Mutating a nanobody against phosphoribosyl-ATP pyrophosphatase

The target is phosphoribosyl-ATP pyrophosphatase from Pseudomonadota, an enzyme of histidine biosynthesis.

Target sequence: MSKNQLTLEELFALIQDKIARKEKNSYSYELAKEGVEKISRKIGEEALEVIIATFINDKKSSKKTRSDLIGEVCDLFYHSLVLLASQKIELSEIFLEFEKRNKKKK

The site is mostly helical, with an acidic patch, several basic residues nearby, and a short loop leading into a tyrosine. The binder is a 117-residue nanobody, numbered sequentially rather than by an antibody scheme.

Starting binder: QVQLQESGGGLVQPGGSLRLSCAASGFTLDDYNMRWYRQAPGEEREFVAFIKRRSNRTNYADSVKGRFTISRDNGKNTLYLQMNSLKPEDTAVYFCVAQDLLGNLSWGQGTQVTVSS

Predicted starting complex, target first:
Amino acid sequence: MSKNQLTLEELFALIQDKIARKEKNSYSYELAKEGVEKISRKIGEEALEVIIATFINDKKSSKKTRSDLIGEVCDLFYHSLVLLASQKIELSEIFLEFEKRNKKKK
Amino acid sequence: QVQLQESGGGLVQPGGSLRLSCAASGFTLDDYNMRWYRQAPGEEREFVAFIKRRSNRTNYADSVKGRFTISRDNGKNTLYLQMNSLKPEDTAVYFCVAQDLLGNLSWGQGTQVTVSS
């Protein structure tokens, strides 16, 4: 695929590596070190920011409001990935769950 | 390259005020989550204030809430920390910190604030 596009899988691997290496000047490592309460609070904060940015963009869409919404969704994804890494859950386990739900029909 | 230069530190009496500046170069300040941290001698660095990229959302440590105000001027690409009602406990080196999109932290060199009679 394109070398200019970072995937969520690649970002997750980067986060895991920074935490495992205890990389100084890494926000991912600092969050993991601080623990689940801090990470969970950041997830709640970013979820609220997504909601706010969504209403602003929906009311009057612009290049700026669209960019802000995308940024907040990225922040939410980022913190969710830090949570998974901190709990030693692999991203493949998430995709397996989605596959399981997709196969589950009535 | 991300560069951060703090200034505005100094000696001030208890109850006084001081405004710190952090000039950013090599990046657009508004696109980064920005923070102030401080470190007193022999102690670990301590979070002081946060301002979210591209927004006015802020957050403060309980010890400074109501006394300190973080802000930015995008026209000057500069972050500020207005410190009011200063206490001896606020004595520290104050650092400007930028968080990039991949979670890397970049630190300024720091500016000394001393609150003493």

All structures and outcomes here come from computation, and none has been measured. In the starting model, the binder's CDR2 faces the target's acidic patch, including Glu45, Glu46, Glu49, Glu72 and Asp75, while CDR3 lies along target Asn25 and Tyr27. Mutations are always in the binder. Each design is made from, and compared with, the template, meaning the best design so far.

1. Leu101→Asp changes a CDR3 residue that has no stable contact with the target. The predicted effect is neutral, and the template stays. Aspartate finds no lasting partner either, and only small adjustments occur elsewhere, such as a hydrogen bond from binder Arg45 to the backbone of target Lys24.

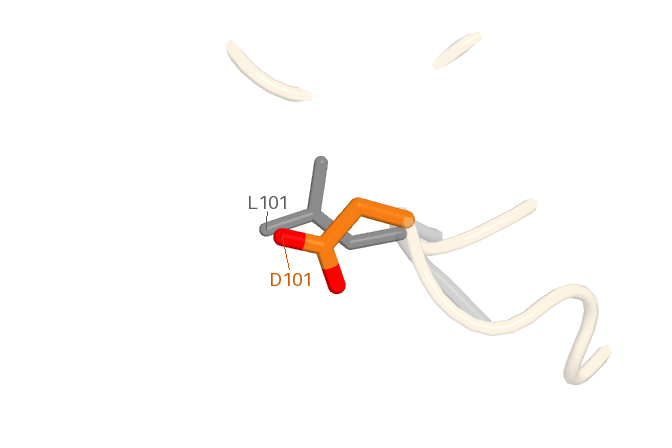
Leu101→Asp, with no target residue near enough to draw; in close-ups the old side chain is gray, the new one orange and target residues blue. In every panel, a dashed line is a polar contact in that particular model; the text counts only contacts that most of the models share.

2. Leu102→Met replaces a CDR3 side chain that rests against target Leu6. The design scores level with the template and is not kept. Methionine touches Leu6 and also reaches target Leu11, so this greasy spot appears to accept either hydrophobic residue.

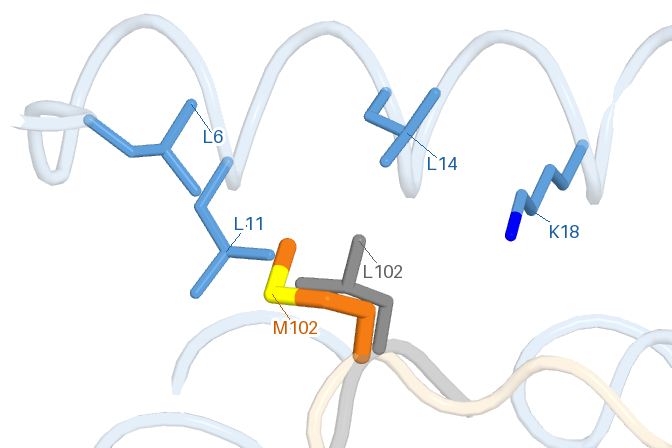
Leu102→Met beside target Leu6, Leu11, Leu14 and Lys18.

3. Gly103→Leu adds a side chain where the CDR3 backbone hydrogen-bonds to the backbone of target Tyr27. The mutation is computed to be unfavorable and is dropped. The model cannot place the binder reliably, so the cause is uncertain, but a branched, nonpolar group may fit poorly so near target Asp75.

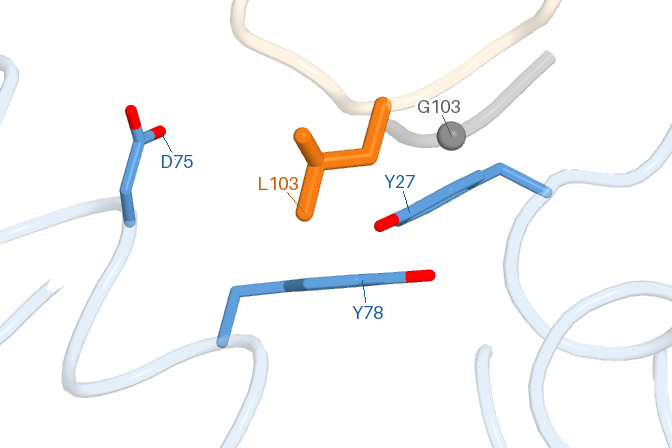
Gly103→Leu beside target Tyr27, Asp75 and Tyr78.

4. Arg57→His alters a CDR2 residue that forms salt bridges with target Glu45, Glu46 and Glu49 and lies near target Lys42. The score is essentially unchanged, and arginine stays. Histidine merely rests against Glu49. Relief of the repulsion from Lys42 may partly offset the lost bridges.

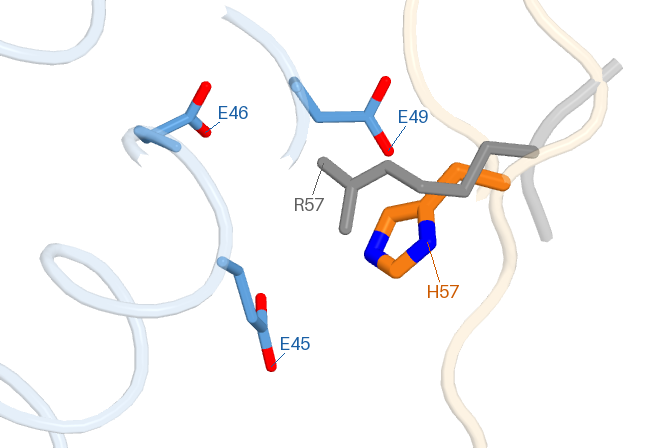
Arg57→His beside target Glu45, Glu46 and Glu49.

5. Arg35→Phe + Lys52→Leu removes two positive charges. In CDR1, Arg35 lies against target Tyr27, near Lys42; in CDR2, Lys52 pairs with target Glu46, Glu72 and Asp75. The predicted effect is strongly negative, and the pair is discarded. No dependable pose emerges. Putting leucine among three carboxylates is a plausible cause, although neither mutation is tested alone.

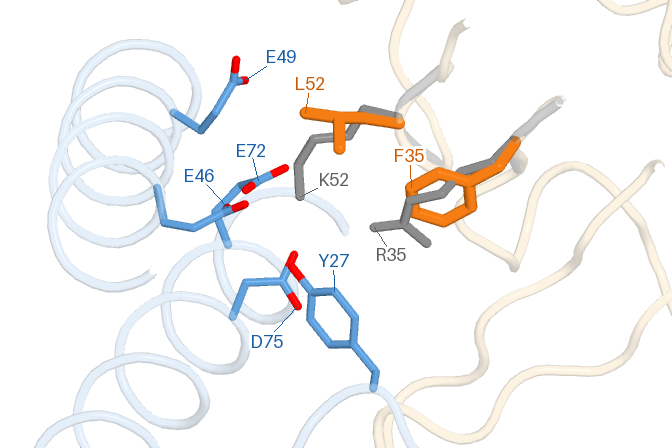
Arg35→Phe + Lys52→Leu, laid onto the earlier pose, with target Tyr27, Glu46, Glu49, Glu72 and Asp75.

6. Asp30→Arg + Leu102→Met + Leu105→Asn spans CDR1 and CDR3. Asp30 has no regular partner, Leu102 touches target Leu6, and Leu105 lies against target Asn25 and Tyr27, with a backbone hydrogen bond to Asn25. The design scores below the template and is set aside. Its binding position is uncertain. Met102 is harmless alone, which directs suspicion to the other two mutations.

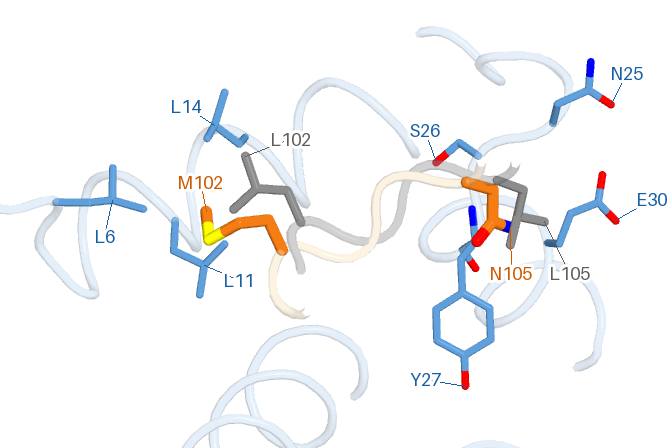
Leu102→Met and Leu105→Asn, with target Leu6, Leu11, Asn25 and Tyr27.

7. Leu105→Pro changes only the residue held against target Asn25 and Tyr27. The predicted effect is negative, so leucine remains. Again the model settles on no clear pose. Proline lacks an amide hydrogen and restricts the backbone, which could disrupt the pairing with Asn25.

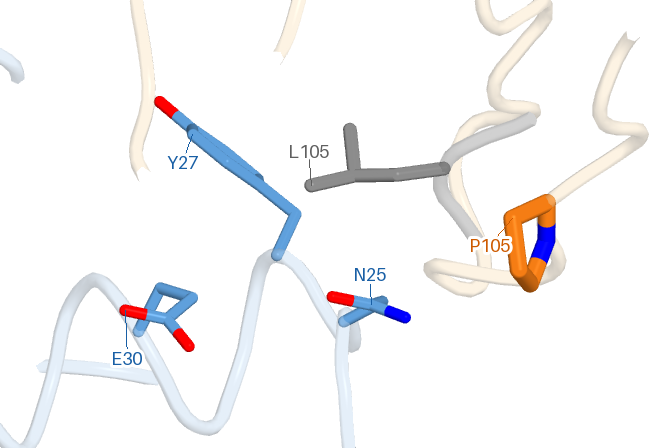
Leu105→Pro beside target Asn25, Tyr27 and Glu30.

8. Asp30→Arg + Leu102→Met changes the unengaged CDR1 aspartate and the leucine that touches target Leu6. The combination is computed to be neutral and is not adopted. Methionine keeps the Leu6 contact, while Arg30 comes near the like charge of target Lys64. Design 6 differs only by Asn105, so that mutation accounts for its decline, perhaps through weaker packing on target Tyr27.

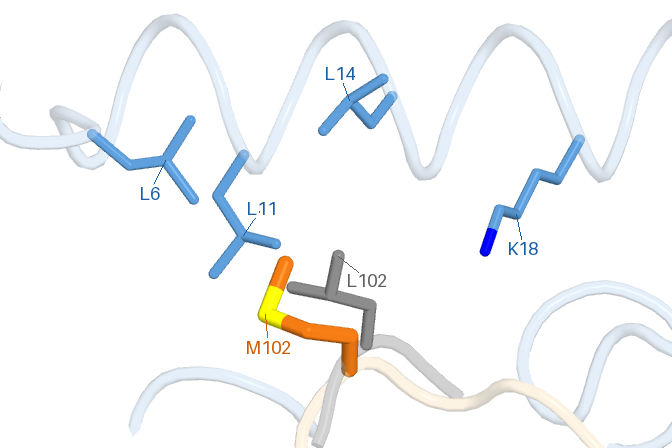
Leu102→Met from this pair, with target Leu6, Leu11, Leu14 and Lys18.

9. Ser55→Arg + Leu102→Met combines a mutation at a CDR2 serine that has no persistent contact with the exchange beside target Leu6. The design scores above the template and replaces it, carrying both mutations forward. Arg55 lies against target Glu49 and forms a salt bridge with it, while Met102 still touches Leu6. Since methionine alone makes no difference, the gain probably comes from arginine reaching an acid that serine does not engage.

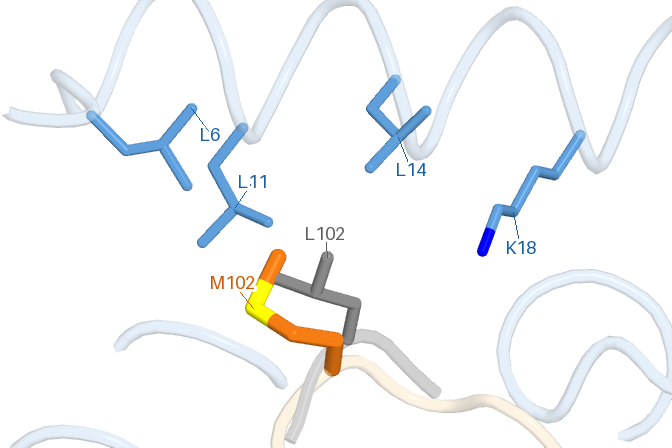
Leu102→Met from this pair, near target Leu6, Leu11, Leu14 and Lys18.

10. Arg53→Asp reverses a CDR2 charge. The arginine forms a salt bridge with target Asp75 and a hydrogen bond to the backbone of target Gly71. This mutation is computed to be unfavorable and is left behind. Aspartate makes neither interaction and sits near target Glu72 and Asp75, where like charges probably repel.

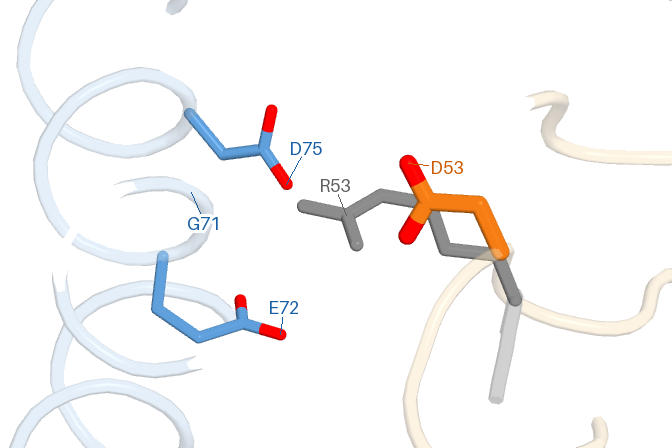
Arg53→Asp beside target Gly71, Glu72 and Asp75.

11. Leu101→Asp returns on the current template, where the leucine just grazes target Asp75. The predicted effect is positive, and this design becomes the template. Asp101 has no stable contact, but CDR2 rearranges: Arg54 trades its salt bridge with target Asp68 for packing against Asp68, Gly71 and Glu72, and Arg53 releases Gly71 and Asp75. These contacts do not clearly explain the gain. The contrast with design 1 shows that a mutation's effect can depend on the surrounding sequence.

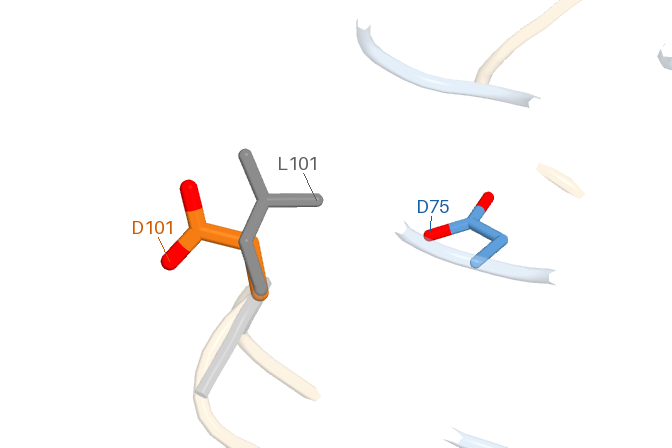
Leu101→Asp beside target Asp75.

12. Asn104→Pro replaces a CDR3 residue that hydrogen-bonds to target Lys18. The design scores below the template, which is retained. Proline only brushes target Asn25, binder Gly103 loses its backbone bond to target Tyr27, and binder Asp101 approaches the like charge of target Asp75. The rigid ring seems to disturb its neighbors in the loop.

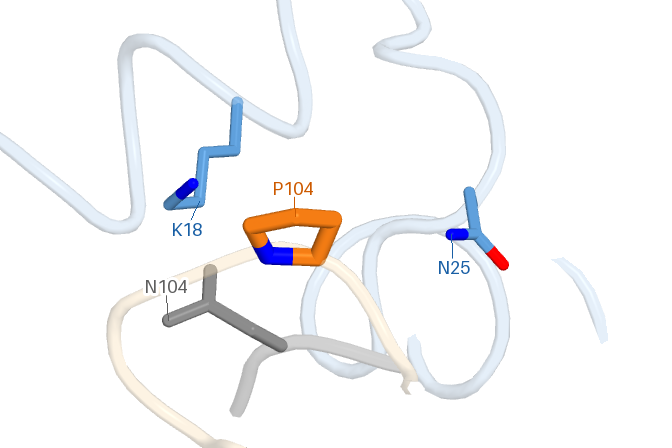
Asn104→Pro beside target Lys18 and Asn25.

13. Arg55→Lys keeps the charge of a residue that now pairs with target Glu49 and rests on target Ile52. The mutation is computed to be strongly unfavorable, and arginine stays. Lysine forms salt bridges with target Glu49 and Glu72, but the Ile52 contact disappears, as does the packing of binder Arg54 on target Asp68, Gly71 and Glu72. Charge alone appears insufficient; arginine's longer reach and flat guanidinium group may supply the fit.

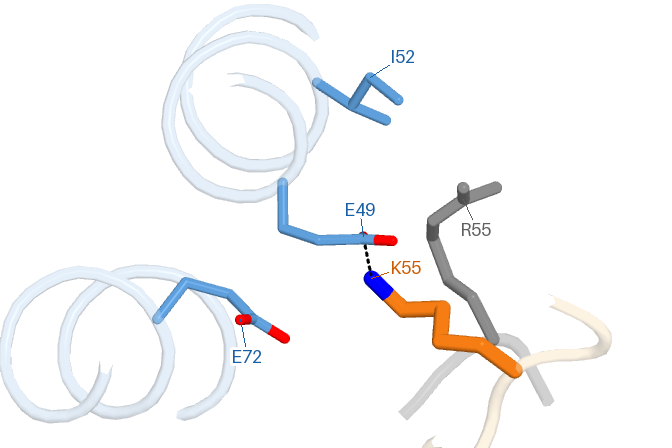
Arg55→Lys beside target Glu49, Ile52 and Glu72.

14. Arg35→Lys + Asn59→Arg + Asn104→His alters all three CDRs. Arg35 lies against target Tyr27, while Asn59 and Asn104 hydrogen-bond to target Glu45 and Lys18, respectively. The predicted effect is negative, and none is kept. Arg59 gains a salt bridge with Glu45 but sits near the positive target residues Arg41 and Lys42. Lys35 only skims Tyr27, His104 only skims target Asn25, and binder Arg54 again loses its packing. Any of these could contribute.

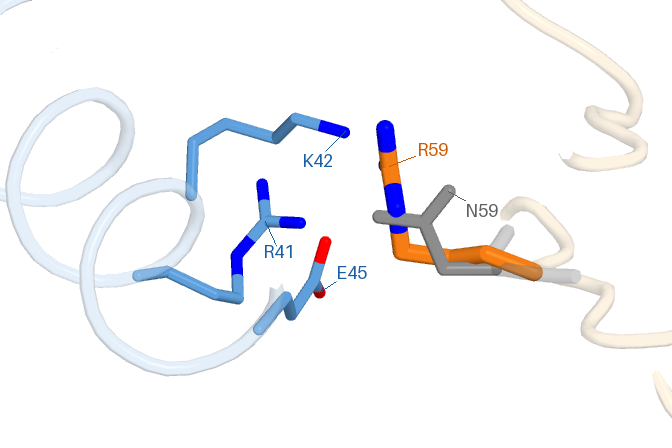
Asn59→Arg beside target Arg41, Lys42 and Glu45.

15. Asp30→Arg + Arg35→Ile + Gly103→His changes the unengaged aspartate, the arginine near target Tyr27 and Lys42, and the glycine whose backbone bonds to Tyr27. The combination is computed to be favorable, and all three enter the template. His103 packs against target Tyr27 and Tyr78 and hydrogen-bonds to target Asp75, a setting that suits a ring both aromatic and polar. Arg30 and Ile35 make no lasting contacts, though removing Arg35 may ease repulsion from Lys42. Binder Asp62 also gains a salt bridge with target Arg41. The credit cannot be assigned to any one mutation.

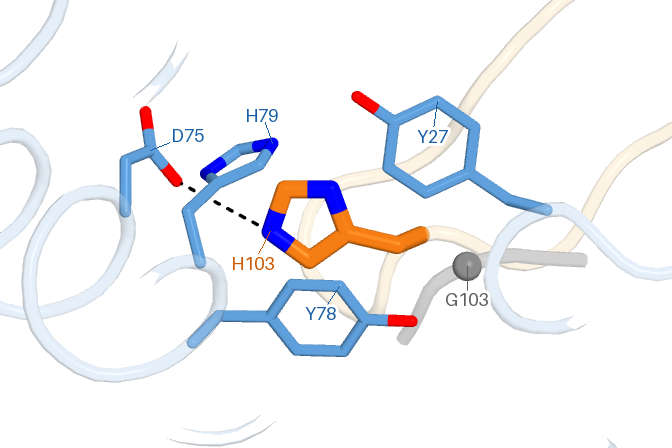
Gly103→His beside target Tyr27, Asp75, Tyr78 and His79.

16. Val replaces the histidine that touches target Tyr27, Tyr78 and Asp75 in His103→Val. The design scores far below the template and is discarded. Valine contacts target Leu14, Lys18 and Tyr78, but gives up Tyr27 and the bond to Asp75. Together with leucine in design 3, this suggests that hydrophobic bulk alone does not suit the position.

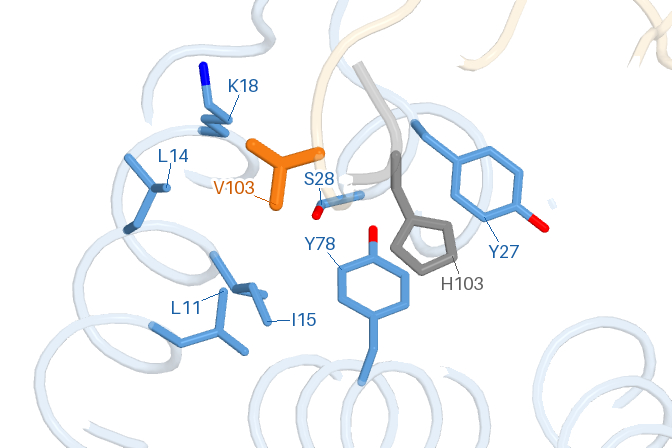
His103→Val with target Leu14, Lys18, Tyr27 and Tyr78.

17. Asn56→Gly + Asn104→Pro + Leu105→Asn changes a CDR2 residue with no regular partner, one in CDR3 that now only grazes target Lys18, and one that rests on target Tyr27. The predicted effect is neutral, and the template stands. The binder shifts: Pro104 lies against target Asn25, Asn105 hydrogen-bonds to Asn25 through its backbone, and Gly56 remains unengaged. Binder Arg30 and Arg53 gain salt bridges, while binder Glu44 and Arg57 each lose one. Gains and losses apparently balance in the new pose.

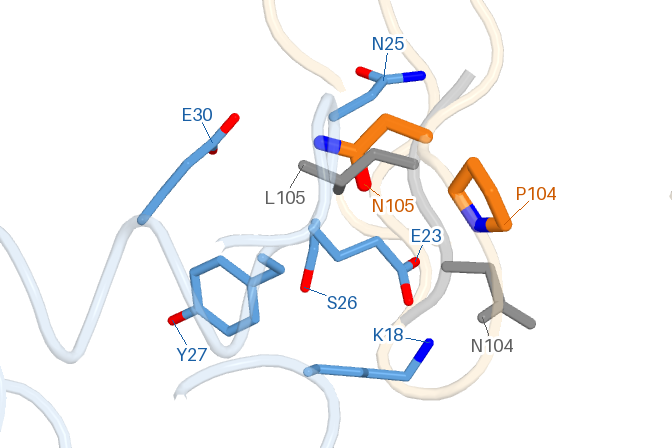
Asn104→Pro and Leu105→Asn, with target Lys18, Asn25, Ser26 and Tyr27.

18. Asn104→Pro is made alone, at the residue that lightly touches target Lys18. The predicted effect is strongly negative, and asparagine stays. The pose shifts, proline finds no stable partner, and binder Arg54 loses its hold on target Gly71 and Glu72. With so little direct contact to lose, backbone restriction is the likelier cause, as in design 12. The accompanying mutations in design 17 appear to compensate for it.

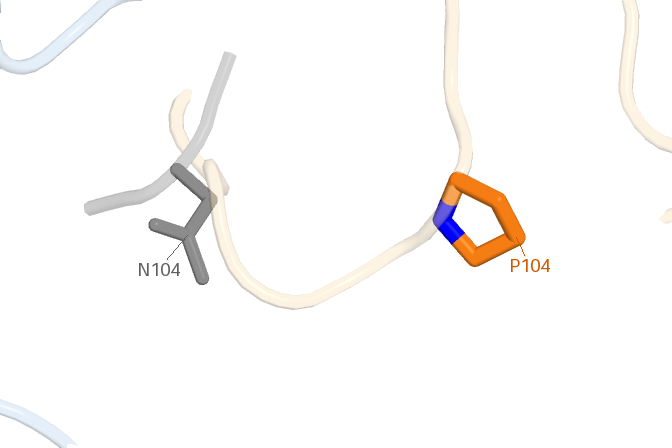
Asn104→Pro, with the old binder laid onto the new pose and no target residue near enough to draw.

The best design overall is design 15, which carries Asp30→Arg + Arg35→Ile + Ser55→Arg + Leu101→Asp + Leu102→Met + Gly103→His. It scores far above the starting binder, and its interface is predicted with confidence.

Final binder: QVQLQESGGGLVQPGGSLRLSCAASGFTLRDYNMIWYRQAPGEEREFVAFIKRRRNRTNYADSVKGRFTISRDNGKNTLYLQMNSLKPEDTAVYFCVAQDDMHNLSWGQGTQVTVSS

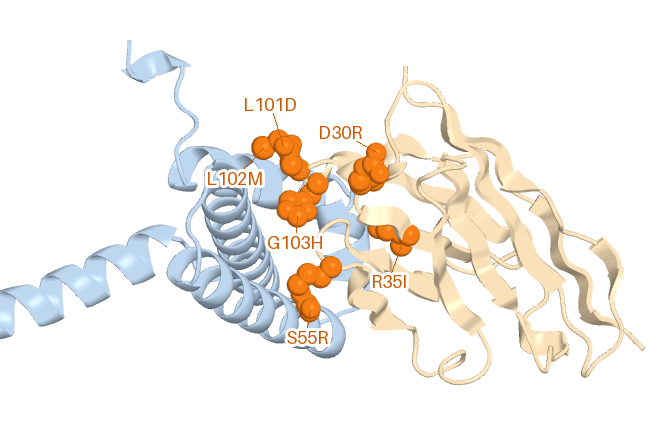
The whole final complex, with the target pale blue, the binder pale orange and side chains that differ from the start as orange spheres.

Against this target, the predictions favor a positively charged CDR2 over the acidic patch. Binder Lys52 pairs with target Glu46, Glu72 and Asp75, and binder Arg54 packs along target Asp68, Gly71 and Glu72. Position 55 prefers arginine, which reaches both target Glu49 and Ile52. Binder Arg57 adds salt bridges, although histidine serves about as well.

In CDR3, the predictions favor histidine at 103, touching target Tyr27, Tyr78 and Asp75, and leucine at 105, against Tyr27. Position 102 accepts leucine or methionine, and aspartate at 101 helps only in context. The binder's framework completes the interface: Glu44, Arg45 and Asp62 pair with target Lys33, Glu30 and Arg41, respectively, while Phe47 rests on target Lys38 and Trp107 on target Asn25.

The predictions argue against an acid at binder position 53, lysine at 55, leucine or valine at 103, and a lone proline at 104 or 105. Removing the charge at 52 or adding one at 59 is also suspect, though each is seen only alongside other mutations.